The target was the citrate lyase acyl carrier protein from Archaea.

Target sequence: MPDEKLVKEGVAGTDKKMDLIVTIFPGKGGIEVEVEGKDVEFFGEDIKRVTAETLKEMGIENAKVKIVERSPLDFTIRARVRAAALRAMGVEE

Starting minibinder sequence: SNIEEILEKFMEESLEYLKKDLKKAKKKHKKGKISNKKLKQIYKQLKEVLRDLISILKVIDSPEAKIIRKKFEDFLKEVEKLD

Computed backbone of the complex, before any changes:
Amino acid sequence: MPDEKLVKEGVAGTDKKMDLIVTIFPGKGGIEVEVEGKDVEFFGEDIKRVTAETLKEMGIENAKVKIVERSPLDFTIRARVRAAALRAMGVEE
Amino acid sequence: SNIEEILEKFMEESLEYLKKDLKKAKKKHKKGKISNKKLKQIYKQLKEVLRDLISILKVIDSPEAKIIRKKFEDFLKEVEKLD
């Protein structure tokens, strides 16, 4: 039985200022985070770090993550990653 | 299920972090380290993320999720009074 908690694509967030769009897919071989956006040179590494930390805290050790950022605050990154991950676990509206 | 127990822990921790982040933002604002505009943006963003997390909790039909959801809804009301 796979110990992978992620079963589908999960999406959260918006393209508004100070936000990000997070898309999470089931993955293999660790947590892989791709970040793009106009300020990615300045914020990309921090966004990757907070994203990976958040997923690990949730017990998710394998995921593919795509992020389009608009200069998010750390709490926004955490909340959107959690929402996207929960949706990727099969919790749907 | 085991997913519901994991969810309860994550959501409780998430709420605690969000409350701490609000306190930090208000403290920085009182000290003049962030502007009124920045604080208003933080309130707006906090409300939006709370609404999204509440929407997820509404889908889960368990007593634990209902208790956690009420805690989130109460905190959202607190933030709404500040903005």

All structures were predicted, and every binding outcome was computed from those models rather than measured.

## Step 1: K44E

K44, on the binder's second helix, had no consistent contact with the target. Reversing its charge with K44E appeared inconsequential for predicted binding, and the starting design remained the current lead.

E44 made no consistent contact either, which probably explains why the position tolerated both charges. Elsewhere, binder I6 gained a contact with target K5, while binder L53 lost target A83 and binder I56 and V59 lost target V91.

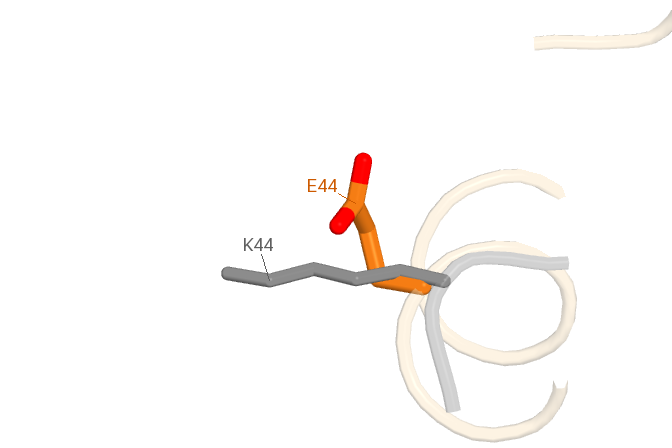
Close-up of K44E, with the old side chain in gray and the new one in orange; target residues, blue in these close-ups, are too distant to appear here. Throughout, dashed lines are the polar contacts of just the one model drawn; the discussion ignores those that don't recur across predictions.

## Step 2: Q45Y+L46Y

Both positions lay on the second helix. Binder Q45 hydrogen-bonded to target D19 and rested against target F75 and T76, and binder L46 also met F75. Swapping in Q45Y+L46Y was predicted to leave a far weaker binder, and the pair was discarded.

The complex could not be modelled reliably, so the tyrosines' contacts were unknown. Adjacent aromatic rings may have been too bulky for the space around target F75, although either mutation alone could have been responsible.

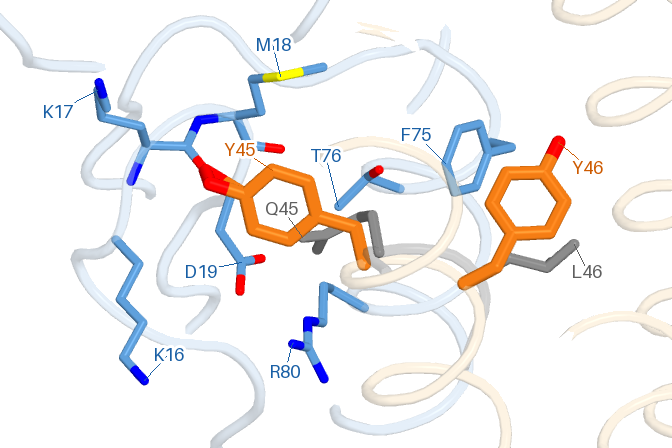
Close-up of Q45Y+L46Y with target residues including M18, D19, F75 and T76.

## Step 3: D21L

D21, on the binder's first helix, lay against target F75 and formed a salt bridge with target R78. Following D21L, the target was expected to be bound far worse than by the current lead, which was retained.

No dependable binding mode emerged. Leucine might in principle suit a neighboring phenylalanine, but it cannot pair with an arginine's charge. Because this was a single mutation, it suggested that the carboxylate facing target R78 mattered more than extra hydrophobic surface.

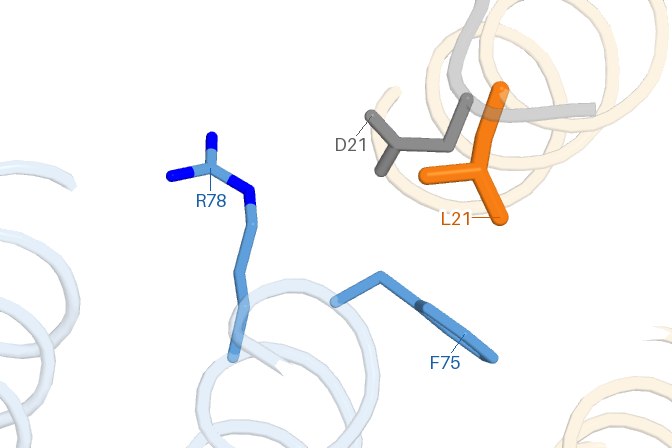
Close-up of D21L with target F75 and R78.

## Step 4: S55K

Binder S55, late in the second helix, hydrogen-bonded to E93 at the target's C-terminal end. Predicted affinity was essentially flat with S55K, and the mutation was not kept.

K55 lost that hydrogen bond and brought a positive charge close to target R87. Neither change carried an evident net cost, perhaps because a long, flexible side chain at the edge of an interface can remain largely solvated.

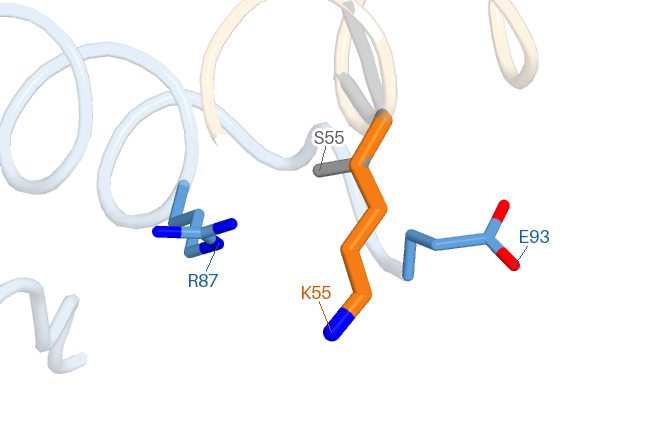
Close-up of S55K with target R87 and E93.

## Step 5: Y17F

Y17, on the binder's first helix, packed against target R82. With Y17F, which removed only the hydroxyl group, modelled target engagement was comparable to that of the current lead, and tyrosine stayed in place.

F17 merely grazed target E57, R78 and R82, and binder V59 lost its contact with target V91. The hydroxyl, and the closer packing seen with tyrosine, therefore seemed to contribute little.

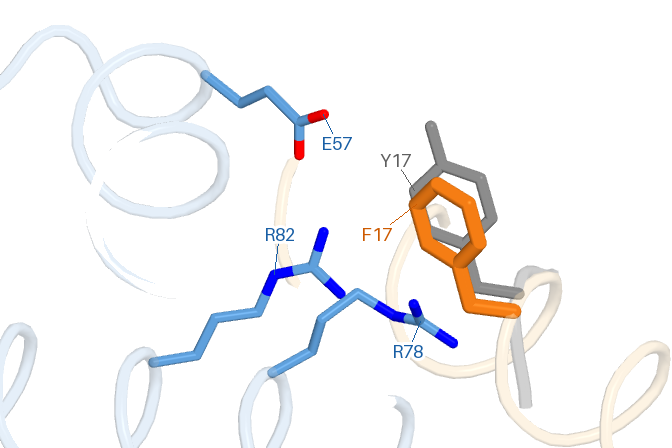
Close-up of Y17F with target E57, R78 and R82.

## Step 6: E48S

Binder E48, midway along the second helix, held its negative charge close to that of target D19. With E48S, the complex was predicted to form more readily, and this variant became the current lead.

S48 hydrogen-bonded to target R80, and binder K38 gained a contact with target L73. The small, neutral serine probably helped by removing the repulsion from D19 while still offering a polar partner to the nearby arginine.

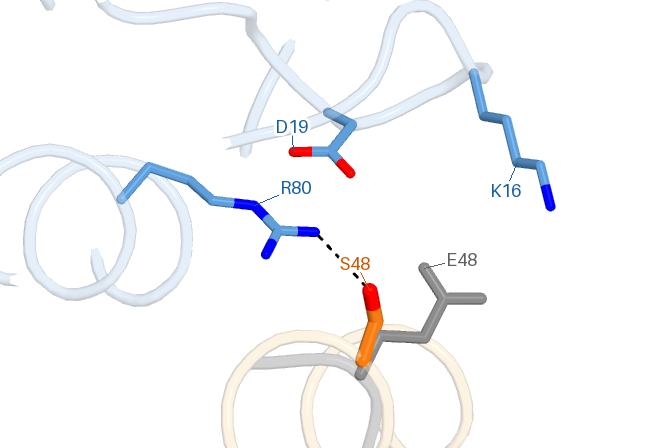
Close-up of E48S with target K16, D19 and R80.

## Step 7: Y17G+Q45Y

Binder Y17 lay against target R82. In the current lead, binder Q45 hydrogen-bonded to the backbone of target M18 and touched both M18 and F75. Placed in this background, Y17G+Q45Y appeared strongly unfavorable to predicted binding and was dropped.

The models gave no reliable placement of the binder. Glycine removes side-chain packing and tends to destabilize a helix, while tyrosine may not have fitted where glutamine did. Q45Y was shared with step 2, which cast suspicion on it, but it was never tested alone.

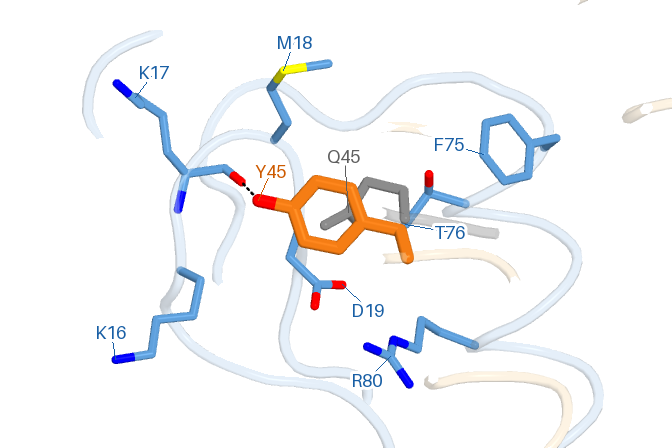
Close-up of Q45Y with target residues including M18, D19, F75 and T76.

## Step 8: V49M

V49, on the binder's second helix, sat against A79 and R80 of a target helix. Introducing V49M yielded a weaker binder in the predictions, so valine was retained.

M49 kept those contacts and also reached target F75 and T76, so touching more residues did not amount to a better interface. The site over A79 was probably suited to a compact side chain, and the longer methionine may have crowded it.

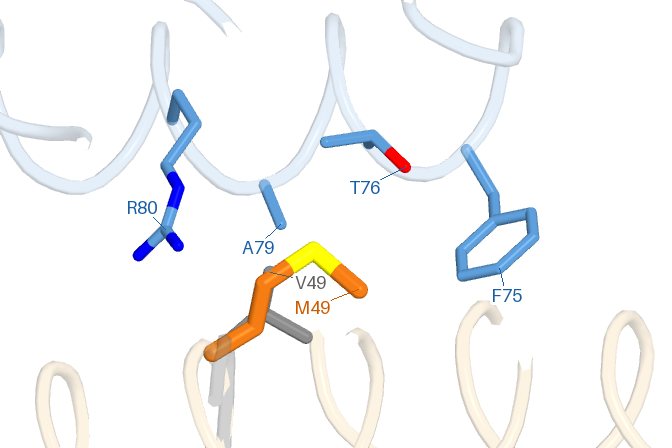
Close-up of V49M with target F75, T76, A79 and R80.

## Step 9: D21E+I56E

Binder D21 touched target F75 and paired with target R78, while binder I56, on the second helix, packed against target A83, L86, R87 and V91. After D21E+I56E, the target was predicted to be bound much more poorly, and the current lead was unchanged.

No trustworthy model of the complex was obtained. I56E placed a charge on a largely hydrophobic patch, a plausible cause. D21E preserved its charge, but the added length could have disturbed the salt bridge, and the two effects could not be separated.

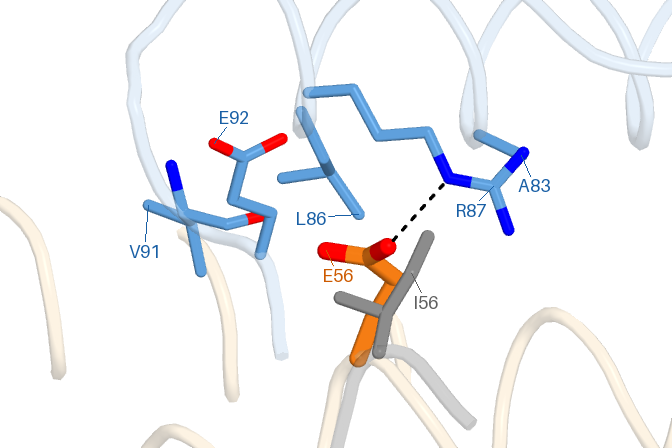
Close-up of I56E with target A83, L86, R87, V91 and E92.

## Step 10: I42L

I42, early in the binder's second helix, contacted target L73 and F75. Computed affinity went down with I42L, and the mutation was rejected.

L42 touched the same target residues, although binder K38 lost its contact with L73. The contacts offered little further explanation. Since leucine and isoleucine differ only in branching, this site may have been sensitive to side-chain shape.

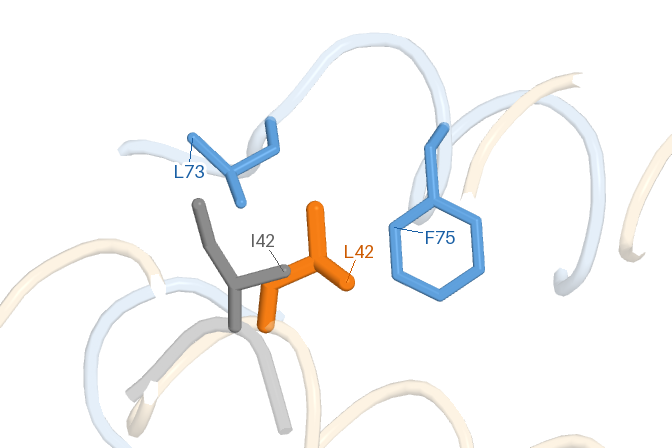
Close-up of I42L with target L73 and F75.

## Step 11: D52E+I56K

On the second helix, binder D52 formed salt bridges with target R80 and R87, and binder I56 covered target A83, L86, R87 and V91. D52E+I56K reduced predicted target engagement relative to the current lead and was not carried forward.

The binder settled in a different position, where neither new residue held a consistent contact. Lysine would be poorly suited to hydrophobic packing beside target R87, and glutamate may have been too long for the original salt bridges. As in step 9, a charge at position 56 accompanied a loss, but the partner mutation prevented a firm attribution.

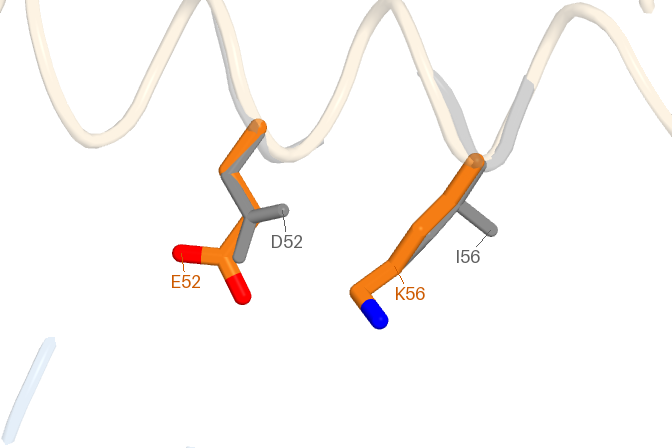
Close-up of D52E+I56K, with the old binder laid onto the new pose and no target residue near enough to be drawn.

## Step 12: E13K+K38R

Binder E13, on the first helix, only brushed target R82, and binder K38, on the second, lay against target M18 and L73. The complex was expected to form more readily with E13K+K38R, and both mutations entered the current lead.

K13 had no consistent target contact, and R38 touched M18 and L73 only lightly. Binder V49 gained a contact with target T76, while binder L7 lost one with target V91. These changes did not account for the improvement, and neither mutation could be credited individually.

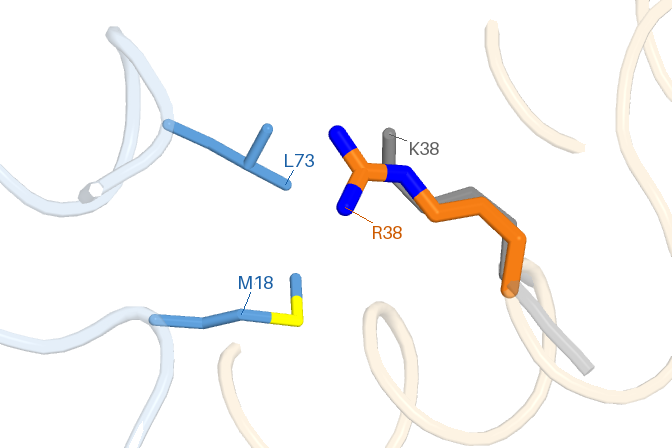
Close-up of K38R with target M18 and L73.

## Step 13: Q41E+L46I

On the second helix, binder Q41 rested on target M18 and binder L46 on target F75. Q41E+L46I appeared highly unfavorable to modelled binding and was discarded.

Both new residues kept the same partners, and binder R38 packed more closely on target M18. Binder V49 lost target T76, however, and binder I56 lost target V91. These modest shifts did not explain so large a drop. A negative charge beside the methionine, altered branching against the phenylalanine, or both could have contributed.

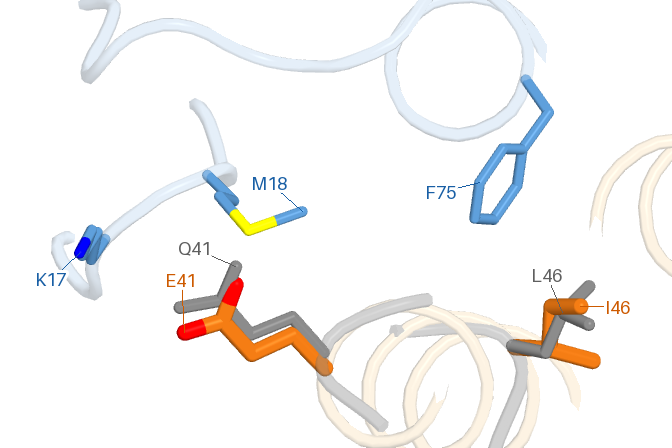
Close-up of Q41E+L46I with target K17, M18 and F75.

## Step 14: N2R

N2, at the start of the binder's first helix, made no lasting contact with the target. Swapping in N2R gave a stronger predicted binder, which became the current lead.

R2 packed against target M89 and hydrogen-bonded to its backbone, while binder I56 lost target V91 and binder V59 lost target E93. Arginine's length probably let it reach a surface that asparagine could not, extending the interface to the end of this target helix.

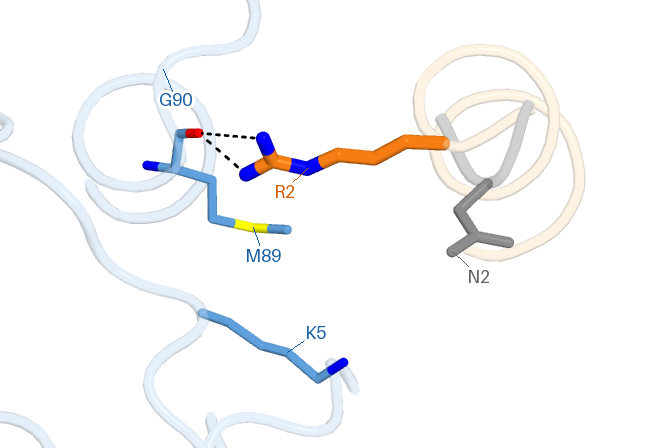
Close-up of N2R with target K5, M89 and G90.

## Step 15: L7A+Y17E

Both positions lay on the binder's first helix. L7, which had contacted target L86 in the starting design, no longer had a consistent partner, and Y17 made only slight contact with target R82. Following L7A+Y17E, the target was predicted to be bound better, and the pair was adopted into the current lead.

A7 packed against target L86, and E17 formed salt bridges with target R78 and R82. Binder V59 regained target E93, but binder K13 came close to the like-charged target R82. Binder S14, L53 and I56 also lost packing against target R82, A83 and L86, respectively.

An acid between the arginines plausibly offered more than a loosely placed ring, and alanine may have allowed a close approach to L86. Their separate contributions were not tested.

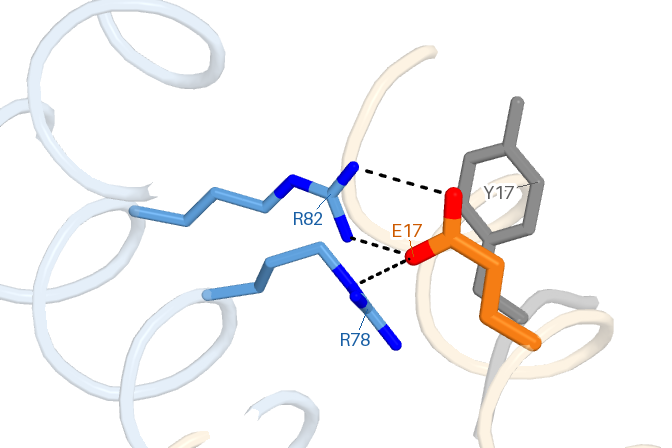
Close-up of Y17E with target R78 and R82.

## Step 16: F10I+D52W

Binder F10, on the first helix, lay against target E57 and M58, and binder D52 paired with target R80 and R87. Predicted affinity fell with F10I+D52W, so the current lead was kept.

I10 contacted target M58, R82 and L86, and W52 contacted target A12 and R87, without the salt bridges. Binder S55 lost a hydrogen bond to target R87, binder I56 lost its packing on that arginine, and binder V59 lost target E93. Disruption around R87 was a reasonable explanation, although removing the aromatic ring at position 10 may also have mattered.

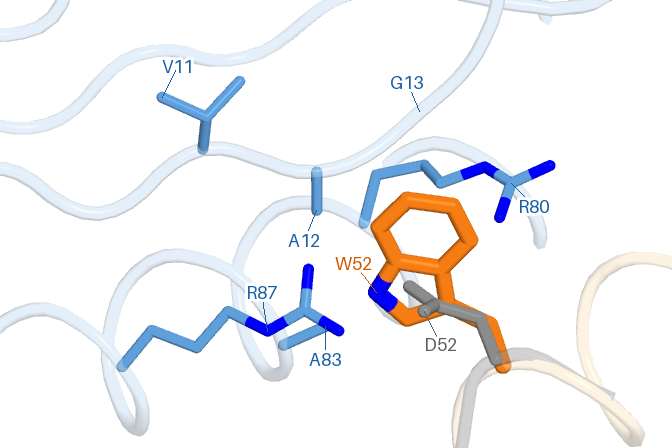
Close-up of D52W with target residues including A12, R80, A83 and R87.

## Step 17: L53V

L53, on the binder's second helix, lightly touched target A79 and A83. With L53V, the complex was predicted to form less readily, and leucine was retained.

V53 had no consistent target contact, although binder R2 gained a contact with target E4 and binder M11 with target R82. The shorter valine may have left a gap over the alanines, or supported the binder's own helix less well.

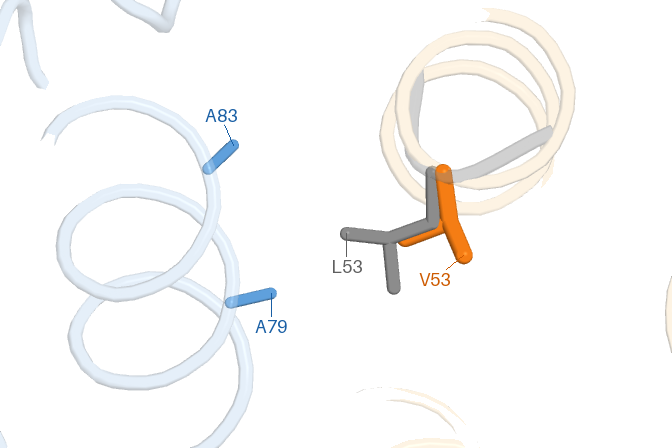
Close-up of L53V with target A79 and A83.

## Final design and target preferences

The best design overall was the one from step 15, carrying N2R+L7A+E13K+Y17E+K38R+E48S. It was predicted to bind far better than the starting design, and its interface was modelled with confidence.

Final sequence: SRIEEIAEKFMEKSLEELKKDLKKAKKKHKKGKISNKRLKQIYKQLKSVLRDLISILKVIDSPEAKIIRKKFEDFLKEVEKLD

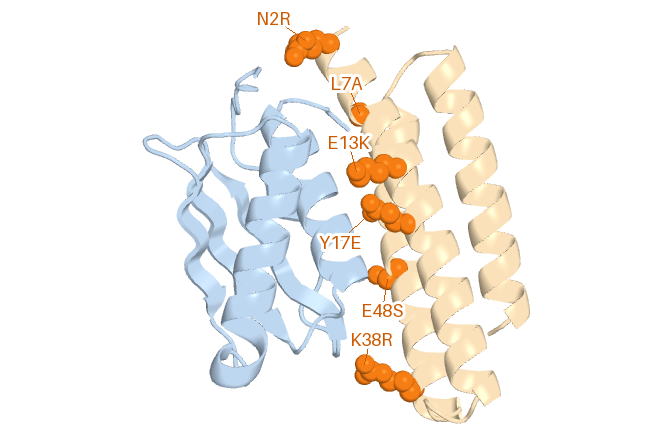
The whole final complex, with the target in pale blue, the binder in pale orange and side chains that differ from the start as orange spheres.

The predictions favored acidic binder residues opposite the arginines of the target's central binding helix: D21 with R78, E17 with R78 and R82, and D52 with R80 and R87. Only D21 was tested by a single mutation. Binder serines 14, 48 and 55 added hydrogen bonds to target R82, R80 and R87, respectively. At position 2, a long basic side chain was favored; it met target M89 when introduced and formed a salt bridge with target E4 in the final model.

Among these polar contacts, the models favored closely fitted hydrophobic residues. Binder L18, I42 and L46 gathered around target F75, alongside Q41 and Q45 at target M18. Compact binder V49 covered target T76 and A79, with leucine preferred to valine at position 53. Binder F10 met target E57 and M58, A7 met target L86, and I3 and I6 met target M89. Binder I56 lay on target A83 and R87, with V59 and I60 on target V91.

The predictions argued against an acid at binder position 48 near target D19, a hydrophobic replacement for D21, a longer side chain at 49 and altered branching at 42. With less certainty, because the mutations came in pairs, they also disfavored tyrosine at 45, replacing L46 or D52, and either charge at 56.